# Side-chain swaps in a nanobody against a death-on-curing toxin

This site asked a binder to cover a partly hydrophobic helical surface and an exposed tryptophan while also satisfying opposite charges on a neighboring loop. The target was a death-on-curing family toxin from a type II toxin-antitoxin system of Sphingosinicellaceae. Nothing was measured in a laboratory: the structures were predicted, and each effect was judged from the computed interface.

Toxin: MAEAIALPPLQAILDLHRQSIERFGGSHGLRDSGAVEAALARAEQLLAYGGPDVGIHAVAAAVGYSLAKIRHPFVDGNNRVAWFTMFVILRLNGFYLDAREVDATAVVLGVADGSVDEISLVTFLQANSWRVRA

Starting nanobody: QVQLQESGGGLVQAGGSLRLSCAASGSPIDENPMTWYRQAPGKQREWVATMNYRDIKNYASSVEGRFTLSRDNAKNTVYLQMNSLKPEDTAVYYCNLFYGPKFYWGQGTQVTVSS

This is the structural model for those sequences.
Amino acid sequence: MAEAIALPPLQAILDLHRQSIERFGGSHGLRDSGAVEAALARAEQLLAYGGPDVGIHAVAAAVGYSLAKIRHPFVDGNNRVAWFTMFVILRLNGFYLDAREVDATAVVLGVADGSVDEISLVTFLQANSWRVRA
Amino acid sequence: QVQLQESGGGLVQAGGSLRLSCAASGSPIDENPMTWYRQAPGKQREWVATMNYRDIKNYASSVEGRFTLSRDNAKNTVYLQMNSLKPEDTAVYYCNLFYGPKFYWGQGTQVTVSS
């Protein structure tokens, strides 16, 4: 039986946003909690169709893309929260996301401005994560 | 400007081996992830394997154990050694490089595995 893919609860994403604002600056605020729920629902949909080695990177990308490009649920910090949420999703599922800071910044800004599409974000995550167990 | 060129494709019998090369210019391969994709006729492009900036390698489950990534930094080239080839490995193989925020693609190299 395939191992279940774990997703963070809504509150964890909200906590990531709060901590991100406290640590790196910007304005607090949540415009639309339904938008965060919709991003997680997108991930649930992909779980039904994803394969073992592509499924988790696609799941993480779907949430990150939704937060940074499509929905913008927060007043500020959507890009940083998108990155941290993808990191958490991958980490919960046995992958460590590790990219040079300049590349992490560039890919999320590219998502936000439309130069990096969701499939390309999956490519980035596949290139910059690895299993954490031997 | 970044340019990528694949080579090494060809026709091979099932069980055979090929080594693909992806030569990069305009970006050092040891600073940016290099990814192989493939696309079979009538199918969507499929991720195959990636080598990241720390020389960590990830493979799709369909190729793990059969395909091996390596690189030669002096030639700014990444290799995909493909062993135990199967007819379902038949595809055009593309290499890809992220050099932020752009992804660069090669023209592709055809791999055909006959039964």

Numbering runs sequentially along each chain, without an antibody scheme. All swaps were in the nanobody, and each mutant was compared with the reference, the best design up to that point.

In the starting model, the nanobody's CDR1 and CDR2 met the toxin's charged loop at Asp98 and Arg100, and CDR2 also covered strand residue Trp130. CDR3 and the framework lay against the toxin's helices, around Thr123, Phe124 and Gln126.

## P33E and Y53F

Pro33 in CDR1 grazed toxin Ala127 and Asn128. Tyr53 in CDR2 hydrogen-bonded to toxin Asp98 and lay against Ala99 and Arg100. The mutant was predicted to bind far worse and could not be placed reliably. Either the lost hydroxyl or a charge replacing the rigid proline could have been responsible.

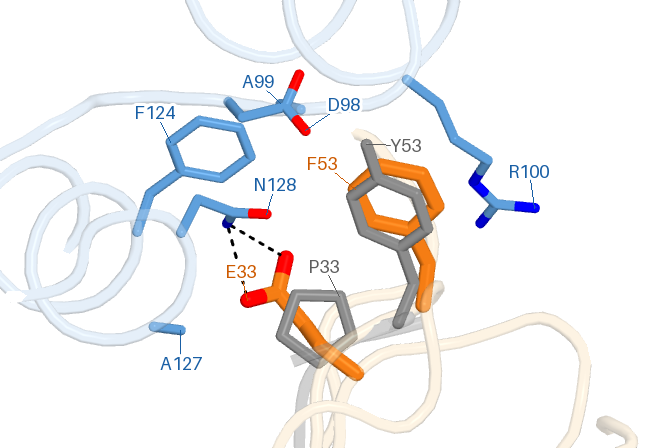
Y53F and P33E near toxin Asp98, Arg100 and Ala127, with old side chains gray, new ones orange and toxin residues blue. Throughout, dashed lines are the polar contacts of just the one model drawn; only those that persist from model to model count as bonds in the text.

## T35N and P101I

Thr35 in CDR1 brushed toxin Ala127, while Pro101 in CDR3 lightly touched toxin Ala106, Gly110, Ser115 and Val116. Together the swaps were predicted to be very damaging. No dependable binding mode emerged, though removing proline may have loosened CDR3.

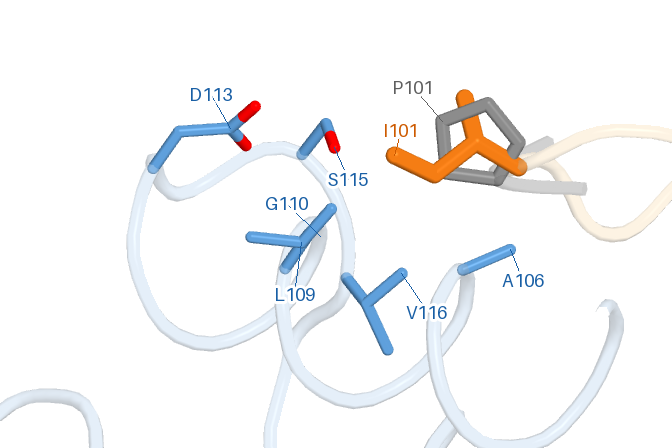
P101I beside toxin Ala106, Gly110 and Val116.

## I56R and P101I

Here P101I accompanied a swap of CDR2's Ile56, which rested on toxin Trp130. Predicted binding was again far worse, with the pose uncertain. Suspicion fell on the shared P101I, although neither mutant isolated it.

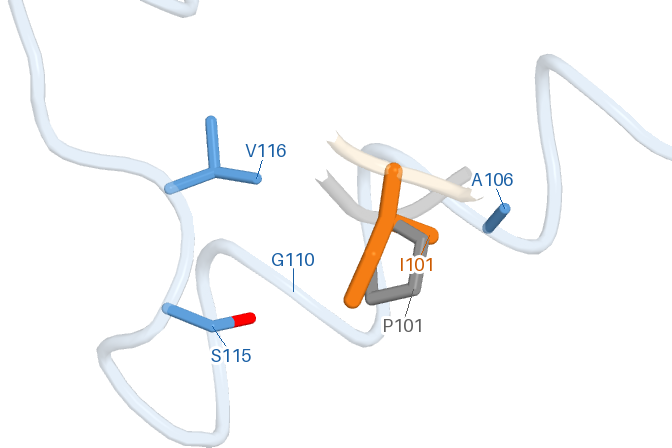
P101I near toxin Ala106, Ser115 and Val116.

## P33S and F103I

Pro33 sat at the edge of toxin Ala127 and Asn128, and Phe103 in CDR3 covered toxin Val116, Ser120, Thr123 and Phe124. This pair was predicted to bind worse. Without a trustworthy pose, the loss could not be assigned to either swap.

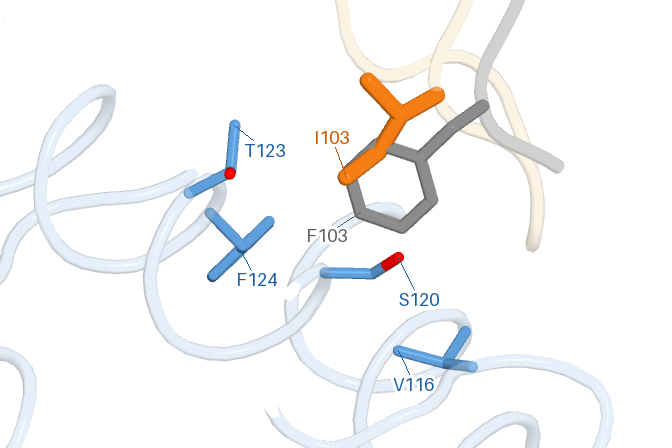
F103I facing toxin Val116, Ser120, Thr123 and Phe124.

## E31D and N52T

Glu31 in CDR1 held toxin Arg100 through a salt bridge and a backbone hydrogen bond. Asn52 in CDR2 skimmed toxin Ala127 and Trp130. The combination was predicted to be advantageous and became the reference.

Asp31 kept only the backbone bond, and Thr52 added a light touch on toxin Ser129. Nearby, the nanobody's Thr50 gained a hydrogen bond to the backbone of toxin Gln126, and its Arg54 settled against toxin Asp98. CDR2 may have seated better, but neither swap could be credited alone.

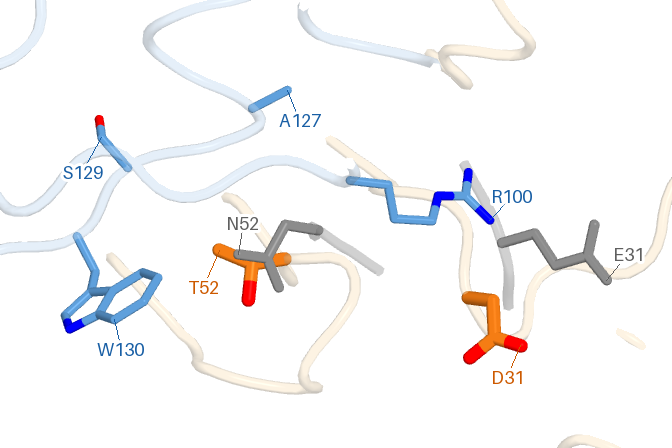
E31D and N52T with toxin Arg100, Ala127, Ser129 and Trp130.

## T52L and I56V

Thr52 lay lightly on toxin Ala127, Ser129 and Trp130, and Ile56 leaned on the same tryptophan. The prediction was for far worse binding, with no well-defined complex. Leucine may have crowded a tight spot, or valine may have covered too little of the ring.

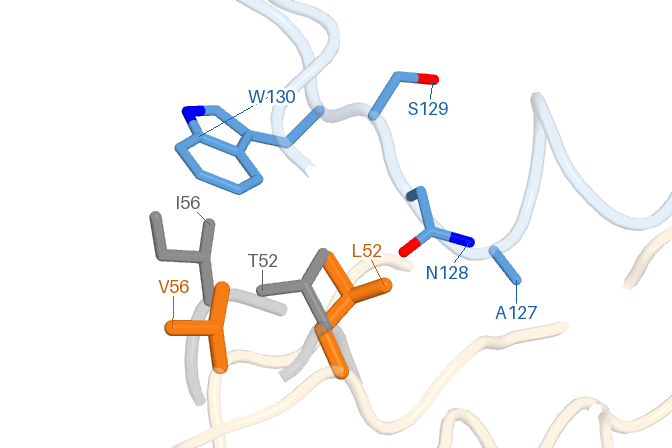
T52L and I56V near toxin Ala127, Ser129 and Trp130.

## N96W

Asn96 in CDR3 made only glancing contact with toxin Thr123. Tryptophan was predicted to be severely damaging, and the model found no convincing placement. There was probably no room for an indole against this helix.

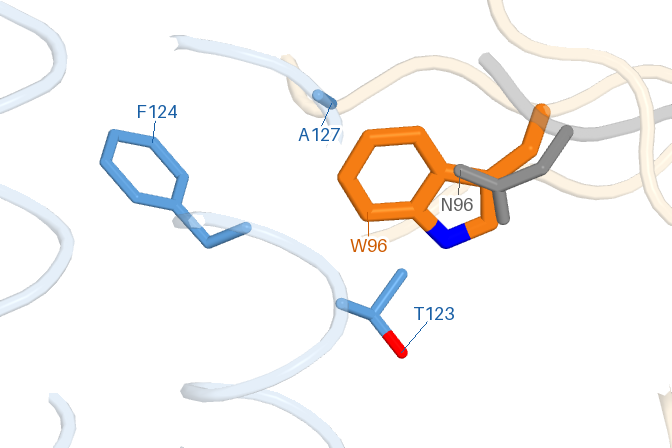
N96W opposite toxin Thr123, Phe124 and Ala127.

## P101Y

In the reference, Pro101 nestled against toxin Ala106. This mutant was predicted to bind far worse and lacked a reliable pose. Together with the P101I mutants, it suggested that CDR3 depended on proline's compact size or backbone constraint.

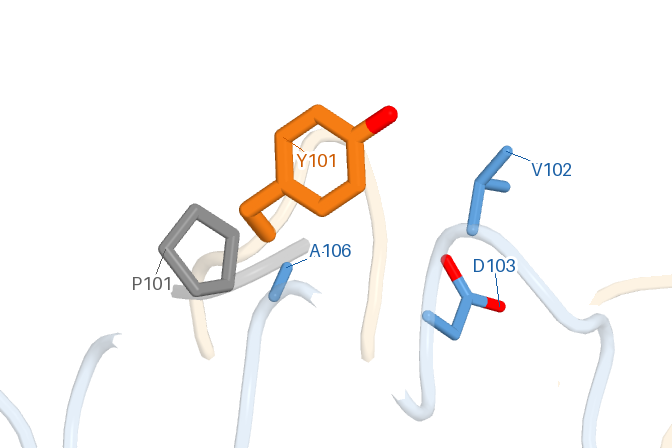
P101Y near toxin Val102, Asp103 and Ala106.

## F103Y

Phe103 lay across toxin Ser120, Thr123 and Phe124. Adding a hydroxyl was predicted to be very damaging. Tyr103 kept that packing and even hydrogen-bonded to the backbone of toxin Ser120 and Phe124. However, the nanobody lost Asp31's bond to toxin Arg100 and Pro101's contact with toxin Ala106. Accommodating the hydroxyl may have shifted the whole binder.

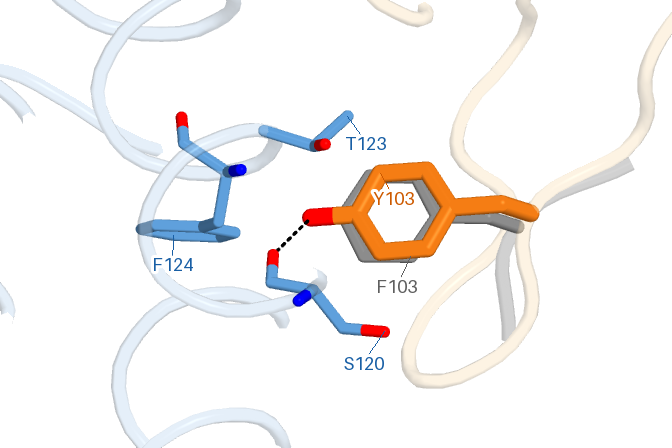
F103Y against toxin Ser120, Thr123 and Phe124.

## Y53L and R54K

Tyr53 spanned the toxin's loop from Asp98 to Arg100, hydrogen-bonding to Asp98, with which the nanobody's Arg54 formed a salt bridge. Far worse binding was predicted, and the docking became uncertain. Leucine cannot donate a side-chain hydrogen bond and lysine lacks arginine's flat, multi-donor head, so the grip on that aspartate probably suffered.

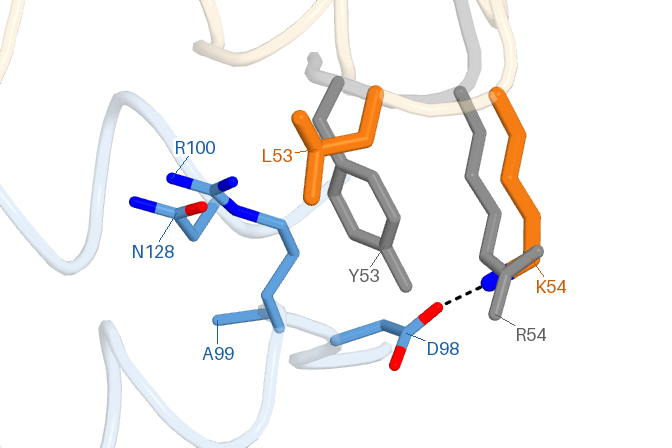
Y53L and R54K beside toxin Asp98, Ala99 and Arg100.

## N58S

Asn58 in CDR2 rested against toxin Trp130. With serine there, the mutant was predicted to bind better and became the reference. Ser58 kept the contact and hydrogen-bonded to the backbone of toxin Arg131, while framework Glu64 gained a salt bridge to that arginine. A shorter side chain probably let the nanobody approach the strand more closely, outweighing some lost packing in CDR3 and at Arg54.

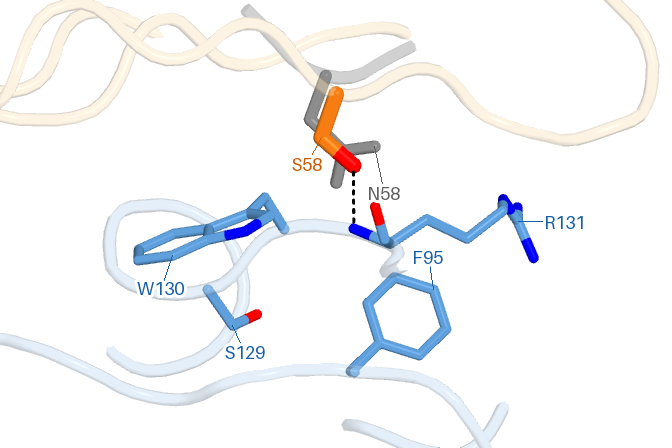
N58S alongside toxin Ser129, Trp130 and Arg131.

## D55G and F98M

Asp55 in CDR2 had no lasting toxin contact, while Phe98 in CDR3 pressed on toxin Asp103 and Phe124. These swaps were predicted to be advantageous and were carried forward.

Met98 kept both contacts and reached toxin Asn128, and the nanobody's Asp31 gained a salt bridge to toxin Arg100. Flexible methionine may have fitted the helices better. Gly55 still made no steady contact but could have eased the CDR2 turn.

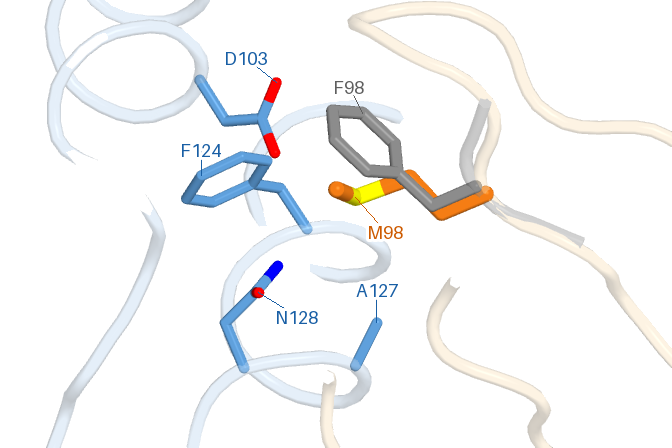
F98M among toxin Asp103, Phe124 and Asn128.

## T35S

Thr35 just reached toxin Ala127. Serine was predicted to be tolerated, with no gain to justify changing the reference. It made the same light contact, so the methyl group appeared dispensable.

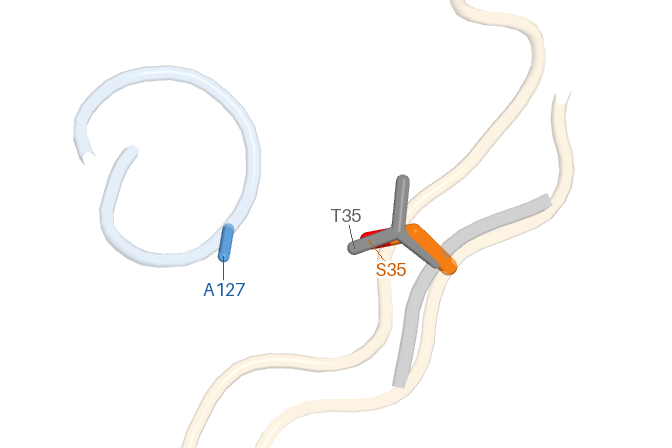
T35S next to toxin Ala127.

## I29V and K57L

Neither Ile29 in CDR1 nor Lys57 in CDR2 touched the toxin consistently. Predicted binding was essentially unchanged, and the reference stood. Leu57 brushed toxin Trp130, while Asp31 lost its salt bridge to toxin Arg100. Both swapped positions seemed peripheral.

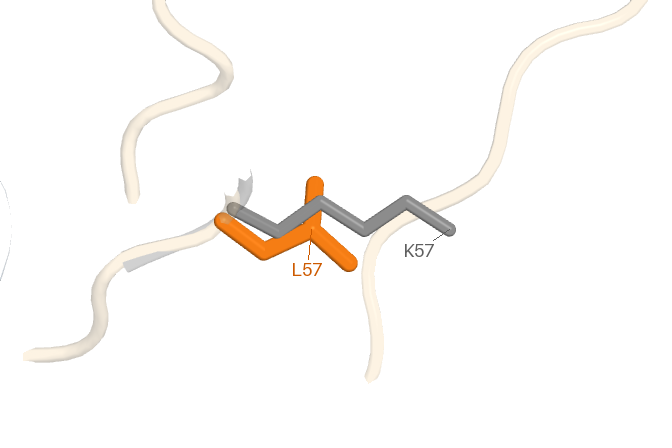
K57L, with no toxin residue close enough to draw.

## P28S and I56R

Pro28 in CDR1 had no persistent contact, and Ile56 lay on toxin Trp130. The pair was predicted to be neutral and was not kept. Arg56 still covered the tryptophan, now joined by the nanobody's Thr52. Arginine's long side chain can lie along an indole, which may explain the tolerance. This further implicated P101I in the earlier I56R mutant, although the background differed.

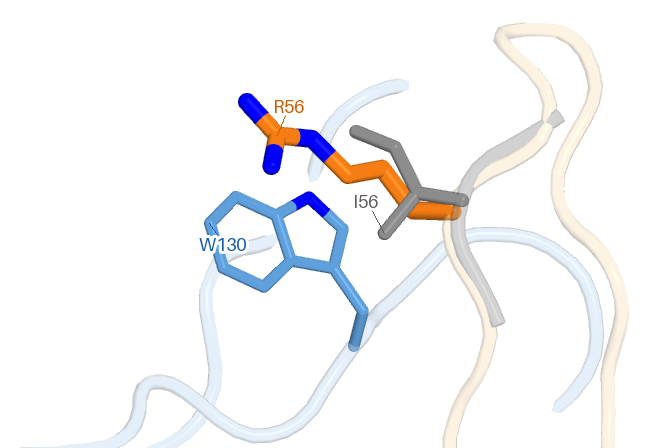
I56R against toxin Trp130.

## S58T

Ser58 touched toxin Trp130 and bonded to the backbone of Arg131. Threonine was predicted to bind about equally well, so serine stayed. Both contacts survived, suggesting that a short hydroxyl-bearing side chain was the useful feature.

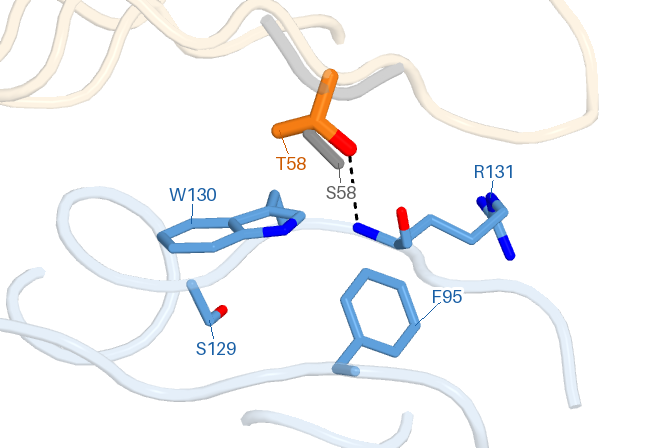
S58T beside toxin Trp130 and Arg131.

## Y99V and F103A

Tyr99 in CDR3 made no steady contact, whereas Phe103 sat on toxin Thr123 and Phe124. The swaps were predicted to be tolerated but were not adopted.

Ala103 only grazed toxin Thr123. The nanobody's Met98 traded toxin Asp103 and Asn128 for Ala127, and its Pro101 settled on toxin Ala106 and Val107. CDR3 apparently repacked to compensate, so the ring at 103 was dispensable in this setting.

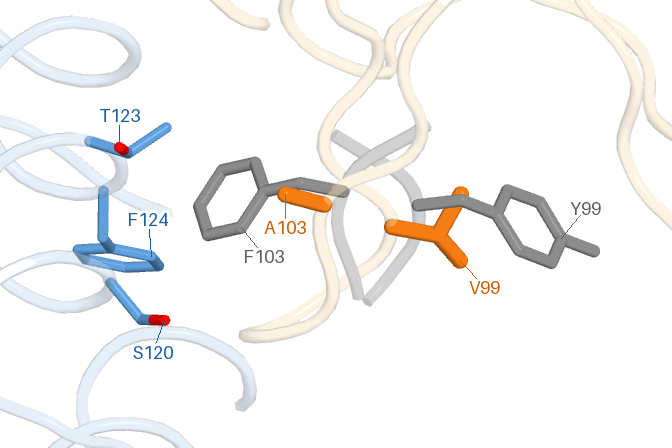
F103A and Y99V near toxin Ser120, Thr123 and Phe124.

## Y53S and R54Y

Tyr53 and Arg54 both held toxin Asp98, by a hydrogen bond and a salt bridge respectively. Replacing them was predicted to be severely damaging. Ser53 touched only toxin Arg100, and Tyr54 lay on toxin Asp98 and Trp130. Both polar links to the aspartate were gone, and a new hydrogen bond from the nanobody's Asn32 to toxin Arg100 apparently could not compensate.

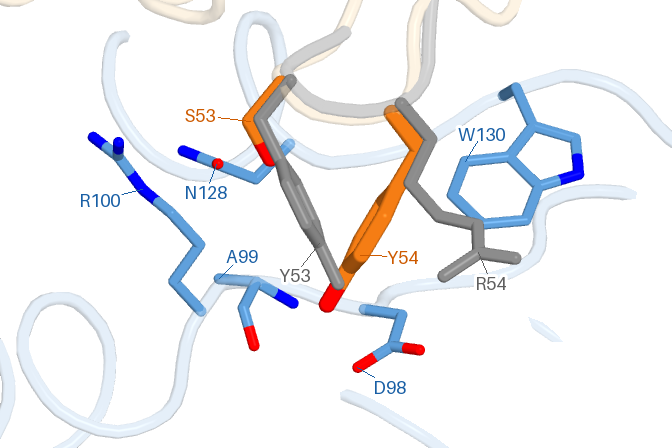
Y53S and R54Y near toxin Asp98, Arg100 and Trp130.

## The design with E31D, N52T, D55G, N58S and F98M

The best design carried these five swaps. It was predicted to bind far better than the starting nanobody, with a confidently modelled interface.

Final nanobody: QVQLQESGGGLVQAGGSLRLSCAASGSPIDDNPMTWYRQAPGKQREWVATMTYRGIKSYASSVEGRFTLSRDNAKNTVYLQMNSLKPEDTAVYYCNLMYGPKFYWGQGTQVTVSS

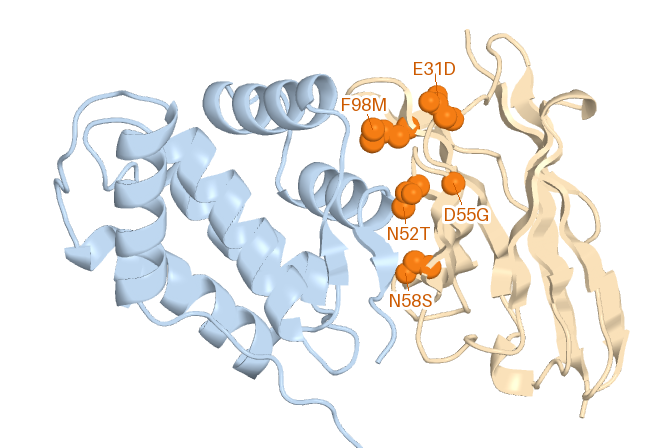
The final complex, with the toxin pale blue, the nanobody pale orange and the changed side chains as orange spheres.

## What this toxin wants from a binder

At the toxin's charged loop, the predictions favored the nanobody's Tyr53 and Arg54 as partners for Asp98, with an acidic residue at 31 facing Arg100. Every mutant that replaced Tyr53 fared far worse, though always alongside another swap.

Along the toxin's strand, they favored isoleucine or arginine at nanobody position 56 to cover Trp130, and serine or threonine at 58 to reach the Arg131 backbone. In the final model, the nanobody's Tyr59 also bonded to that backbone, and its Glu64 paired with toxin Arg133.

On the helices, the nanobody's Tyr37, Trp47 and Thr50 surrounded toxin Gln126, while Met98 and Phe103 supplied nonpolar packing on toxin Phe124. The predictions favored keeping Pro101, and avoiding tryptophan at 96, tyrosine at 101 or 103, and any loss of the polar links to toxin Asp98.